The target is an antitoxin Xre/MbcA/ParS-like toxin-binding domain-containing protein from Kiloniella.

Its sequence, which may cover just one domain, is: MYATEYALLGGNAKAMSTTENALNVIRQGLPVDMIDHAGDVLRVAKGDLVPLIGANLRSIQRKKGGEGGGNLTPQQSEHTLAIMGVLTSATDYFNDREAALEWMKTPQIALGNKSAFSYLDTMAGISFVNDIINRMKYGMTA

The binder is a 72-residue minibinder that starts as: DEESDEESEEYIRELRELFEEIAREKEKLWEELYDLYENGDNDEDEIRRIQRKIKFKEAQLPQILIELELFQ

The two are predicted to dock like this:
Amino acid sequence: MYATEYALLGGNAKAMSTTENALNVIRQGLPVDMIDHAGDVLRVAKGDLVPLIGANLRSIQRKKGGEGGGNLTPQQSEHTLAIMGVLTSATDYFNDREAALEWMKTPQIALGNKSAFSYLDTMAGISFVNDIINRMKYGMTA
Amino acid sequence: DEESDEESEEYIRELRELFEEIAREKEKLWEELYDLYENGDNDEDEIRRIQRKIKFKEAQLPQILIELELFQ
Repeated sequence: MYATEYALLGGNAKAMSTTENALNVIRQGLPVDMIDHAGDVLRVAKGDLVPLIGANLRSIQRKKGGEGGGNLTPQQSEHTLAIMGVLTSATDYFNDREAALEWMKTPQIALGNKSAFSYLDTMAGISFVNDIINRMKYGMTA
Repeated sequence: DEESDEESEEYIRELRELFEEIAREKEKLWEELYDLYENGDNDEDEIRRIQRKIKFKEAQLPQILIELELFQ
């Protein structure tokens, strides 16, 4: 659960090898520095990414400057991993991360002519985007 | 409602036309790709660029079908 996503954030995928281990990582909270990795991978400025997970940019910056850093809340941590999960799902479809990123920022007909990014501020929106990607993968047959 | 039905019918027609247009554009991209292979052109960047465009067209078609389902 979230092993690929955690690795994208600079984590050790083996720490997510079982559901129990993944839950412990989430409950402990991801290091705030992983937001920088998420922003780099998603090609999104922190000012746009941090609000999606229900965090405040000044609060994140303060935690980073607080010597030894701080952790995201469990809720923010799971939300971050879920956003990365949208990217991994889209990357699987396109077999191309750059294409997946382009798709995620481009308005889509089935997403009400909005981008996938515009839905990522809620878990329900993330679920909706994942449903559309799955229907793209398995809804058309030749 | 008659005015509501008329607006829905117009939107459905637009979606079907869009589907056909995208399908036709995808076919043209496949032809362009085959022309590169036939001419022995191994420009990997150009091949990947066309393949990416095809994949984007393929991603749009099921979305249009999803929209059309809302009117059944």

The site spans helices and loops of the target. It offers aromatic side chains (Y93, F94, W103), acidic ones (D96, E98, E102), a loop stretch from Q108 to L111, and a mostly nonpolar group made up of I132, R135, M136 and M140. The starting binder lays its second helix across this surface, from R52 to E69.

All structures and outcomes here are computed predictions, so experiments might show something different. Each round makes one mutation in the binder and compares the result with the baseline, the best design so far.

Is the F56L variant predicted to be better than the starting design, worse, or tied? Better, and it becomes the baseline. In the binder's second helix, F56 rests against the target's F94, A99, E102 and W103, and leucine keeps all of these except A99. Elsewhere, binder K55 gains a salt bridge to target D96, and binder L18 reaches target I109. A smaller side chain that is still hydrophobic may let the helix settle more comfortably against this aromatic patch.

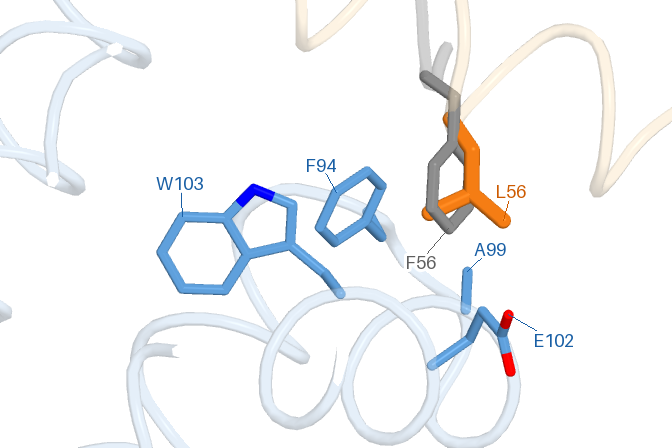
F56L is shown with the old side chain in gray, the new one in orange, and target residues F94, A99, E102 and W103 in blue. Throughout, dashed lines are the polar contacts of just the one model drawn; the text goes by what most predictions agree on, which may be fewer bonds.

Is Q63F likely to make the binder stickier toward the target? No, it is predicted to be far less sticky, and the baseline stays. Binder Q63, in the middle of the contact face, hydrogen bonds to target Q108 and to the backbone of I109 and A110. Phenylalanine lies against target A110, I132, R135, M136 and M140 but cannot make those bonds, and the salt bridge from binder K55 to target D96 also disappears. The new nonpolar contact apparently cannot repay the polar losses.

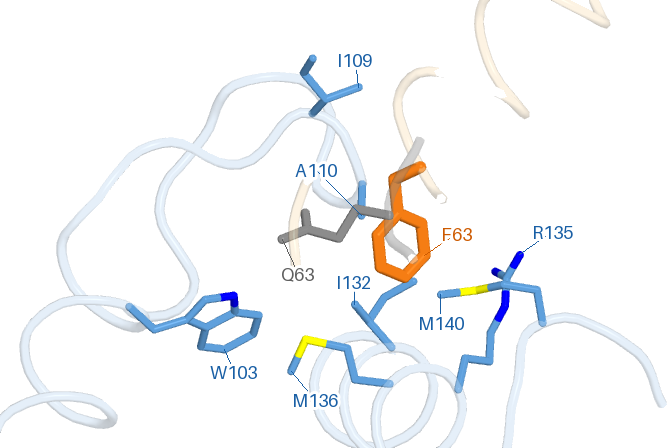
Q63F is shown with target residues W103, I109, A110, I132, R135, M136 and M140.

Does E67R gain or lose affinity compared with the baseline? Neither: predicted affinity is about the same, and the mutation is not kept. Binder E67 leans on target I109, while arginine only grazes I109, A110 and G112. Since the charge is reversed with little effect, its sign seems unimportant beside this loop.

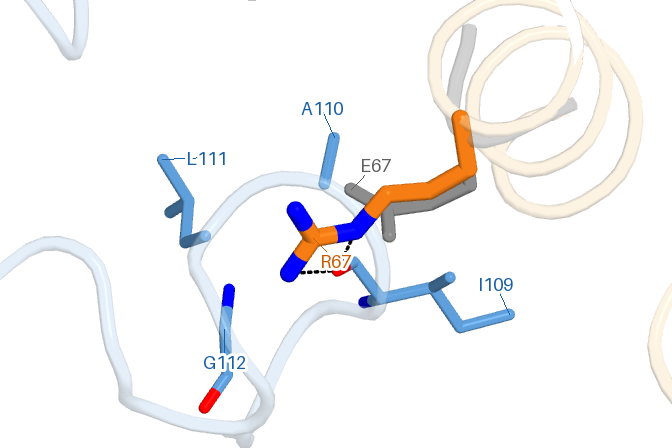
E67R is shown beside target residues I109, A110, L111 and G112.

Should I66V be tagged better, worse or a tie? Far worse in the prediction, so it is set aside. Binder I66 sits against target R135, whose long side chain offers some nonpolar surface. Valine is one carbon smaller and may not reach as well. However, the variant cannot be placed on the target with confidence, so there are no reliable new contacts to explain so large a drop.

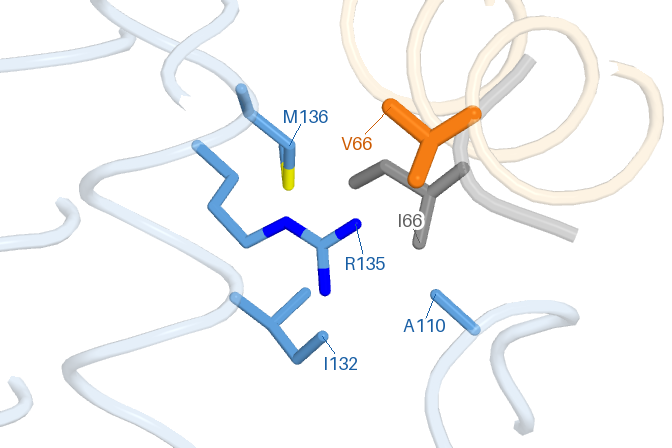
I66V is shown with the variant laid onto the earlier design's pose, near target residues A110, I132, R135 and M136.

Would D43S be expected to make the binder stickier? No, predicted binding is essentially unchanged, and the baseline stands. Position 43 lies in a binder loop, where neither aspartate nor serine keeps in contact with the target. Binder L18 loses its touch on target I109, at no evident cost.

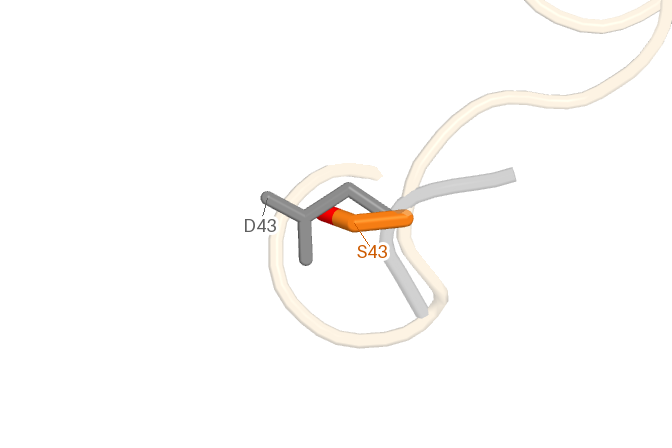
D43S is shown with no target residue close enough to draw.

Is affinity gained or lost with L56A? A great deal of predicted affinity is lost, so leucine stays. Binder L56 fits against target F94, E102 and W103, whereas alanine holds no lasting contact and the binder takes up a different pose. Together with the first round, this suggests that the patch needs hydrophobic bulk of a suitable shape, with leucine fitting better than phenylalanine and alanine falling short.

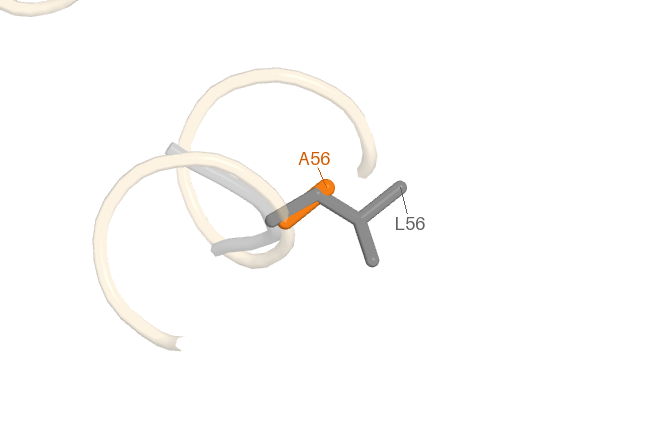
L56A is shown with the old binder laid onto the new pose and no target residue near enough to draw.

Does E67L come out better, worse or level? It is predicted to be better, and it joins F56L in the baseline. The binder's glutamate meets only target I109, while leucine covers both I109 and A110. Nearby contacts shift as well: binder Q63 trades packing against target Q108 for I109, and binder L18 and I64 leave I109. A nonpolar side chain probably suits these two nonpolar loop residues better than either glutamate or arginine does.

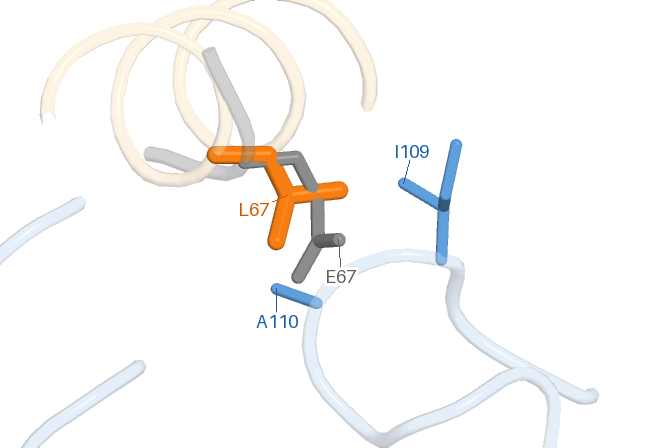
E67L is shown next to target residues I109 and A110.

Is P62D likely to tighten the binder's hold? Yes, the modelled hold is tighter, and the mutation is carried forward with F56L/E67L. Binder P62 touches target M136, and aspartate preserves that contact while adding a hydrogen bond to target Y93. Binder K55 also gains a hydrogen bond to the backbone of target N95, and binder Q63 again rests against Q108. The new bonds may explain the gain, though removing a proline from within a helix could also help.

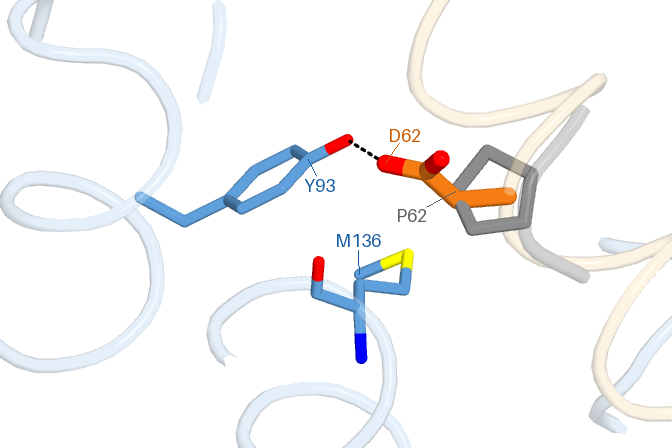
P62D is shown with target residues Y93 and M136.

Does I22T raise or lower affinity? Neither: computed affinity is roughly conserved, and I22 remains. This position in the binder's first helix has no stable contact with the target as either isoleucine or threonine. The hydrogen bond from binder K55 to target N95 drops out, which suggests that this bond contributes little by itself.

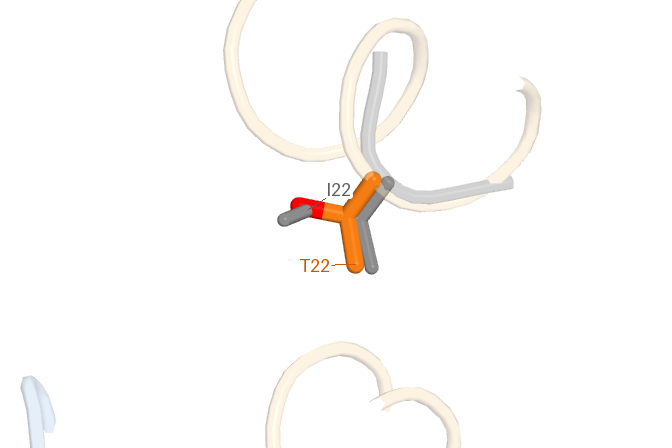
I22T is shown without target residues, as none lies close enough.

Which describes E58Q: better, worse or a tie? A predicted tie, leaving the baseline as it is. In the binder's second helix, both glutamate and glutamine merely brush target Y93. With so slight a contact, removing the charge seems to matter little.

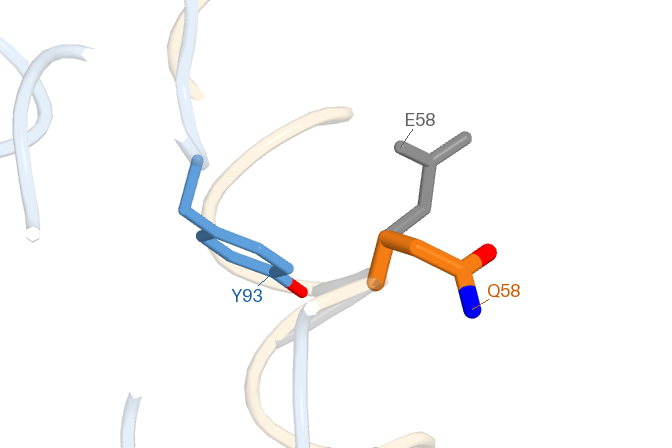
E58Q is shown near target residue Y93.

Is the binder likely to be stickier with E69A? No, it is expected to stick about as well, and the mutation is not adopted. In the baseline, binder E69 lies against target M140 near the end of the second helix. Alanine gives up this contact, so that edge of the interface appears dispensable.

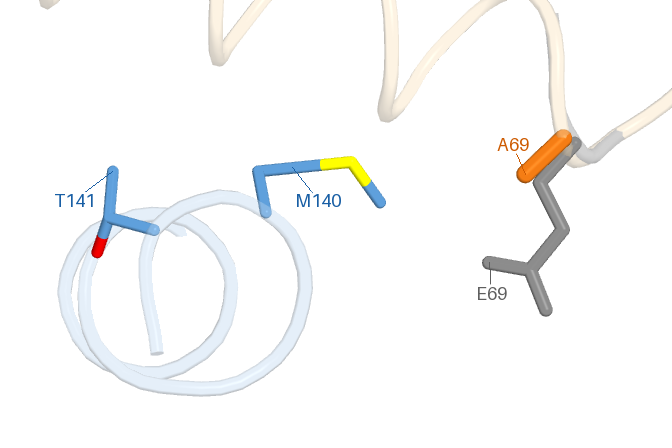
E69A is shown with target residues M140 and T141.

Does the E7A variant gain affinity or lose it? Predicted affinity stays about level, and the baseline is retained. Alanine generally favors helices, but neither it nor glutamate engages the target steadily from this spot in the binder's first helix.

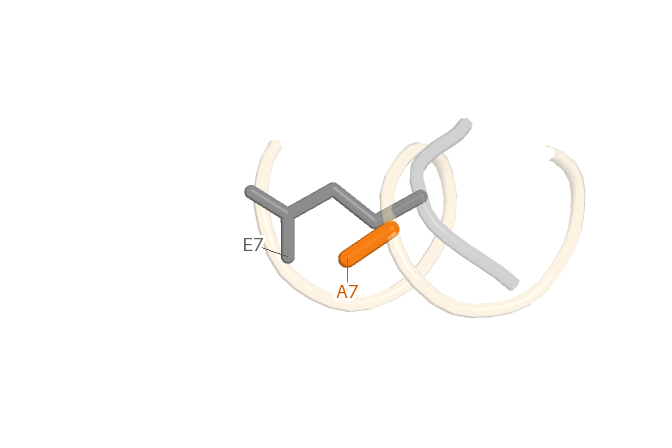
E7A is shown with no target residue in drawing range.

Is Q63L better than the baseline, worse, or tied? It is predicted to be far worse and is dropped. Leucine is close to glutamine in size and nestles against target Q108, A110, L111 and I132, but it forfeits the hydrogen bonds to Q108 and the backbone of I109 and A110. Binder K55 also loses its links to target N95 and D96. New contacts from binder Y11, L15 and L18 to the target loop do not make up the difference. As with Q63F, the likely lesson is that this loop needs a hydrogen-bonding partner.

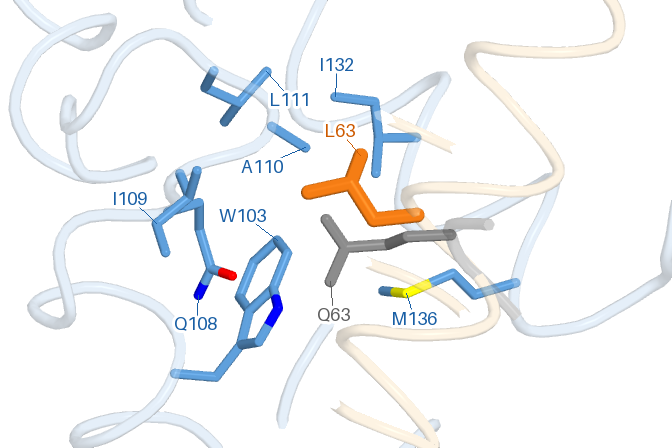
Q63L is shown among target residues W103, Q108, I109, A110, L111, I132 and M136.

Should S4L make the binder cling more tightly? No, modelled binding is much the same, so serine stays. Near the start of the binder's first helix, neither side chain makes a persistent contact with the target, and the added hydrophobic surface presumably goes unused.

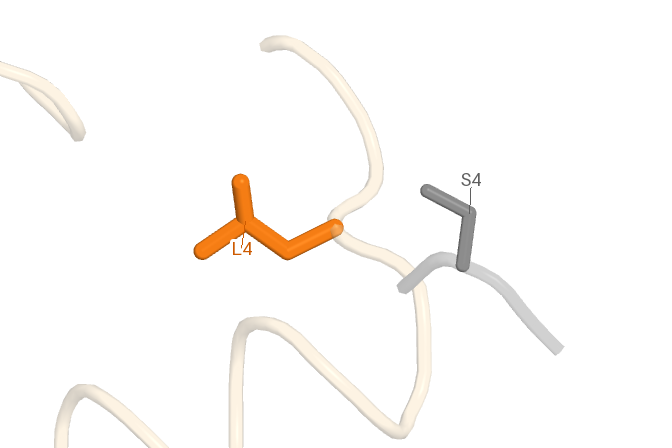
S4L is shown with the old binder laid onto the new pose and no target residue close enough to appear.

Does I50V add affinity or take it away? Neither, according to the prediction, and the baseline holds. Position 50 is in the binder's second helix but has no regular contact with the target before or after. The same substitution is very costly at position 66, probably because that isoleucine is part of the interface.

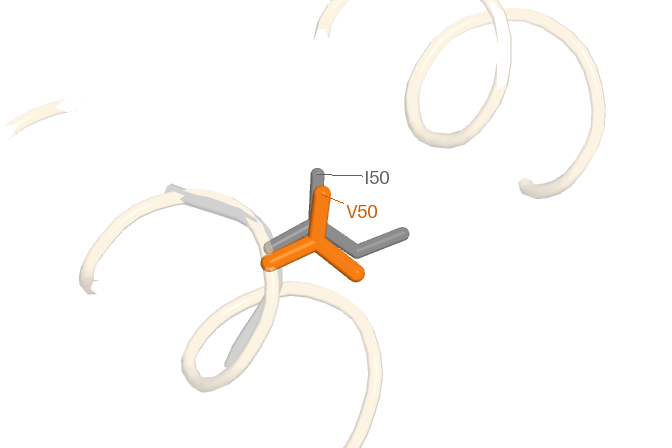
I50V is shown with no target residue near enough to include.

Does L67Y rate as better, worse or a tie? Worse in the prediction, so leucine is kept. Like binder L67, tyrosine contacts target I109 and A110, and it adds a hydrogen bond to the A110 backbone. Binder I64 regains contact with I109, but binder Q63 stops packing against it, and binder K55 loses its bond to target N95. The contacts do not settle the cause, though the larger ring may fit the loop less well. An extra hydrogen bond does not guarantee an improvement.

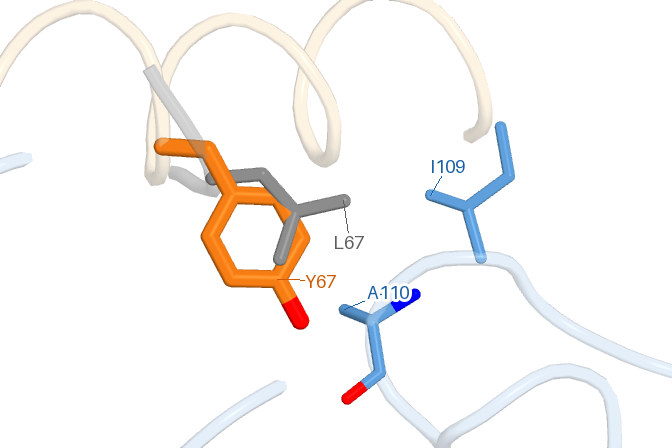
L67Y is shown beside target residues I109 and A110.

The best design overall is F56L/P62D/E67L. It is predicted to be far better than the start, and its interface is modelled with confidence.

Its sequence is: DEESDEESEEYIRELRELFEEIAREKEKLWEELYDLYENGDNDEDEIRRIQRKIKLKEAQLDQILILLELFQ

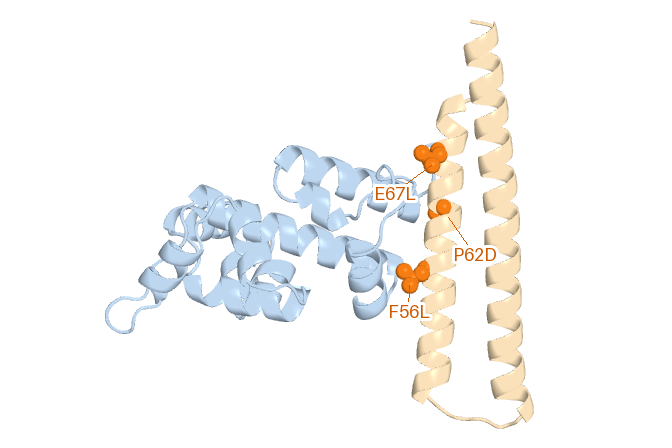
The whole final complex is shown with the target in pale blue, the binder in pale orange, and the side chains of F56L/P62D/E67L as orange spheres.

For this target, the predictions favor a binder helix that combines medium-sized hydrophobic side chains with well-placed polar ones. Leucine suits binder position 56, against target F94, E102 and W103, and position 67, against target I109 and A110. Position 66 favors isoleucine, which in the final design meets target I132, R135 and M136. Among the polar positions, 63 favors glutamine, bonding to target Q108 and the loop backbone, and 62 favors aspartate over proline, bonding to target Y93. Binder R52, K55 and A59 complete the main contact face, with K55 forming a salt bridge to target D96, although no round tests them directly.

The predictions argue against shrinking binder L56 or I66, replacing Q63 with a hydrophobic residue, or exchanging L67 for tyrosine or a charged side chain. The mutations tried at the rim of the interface or away from it make little predicted difference.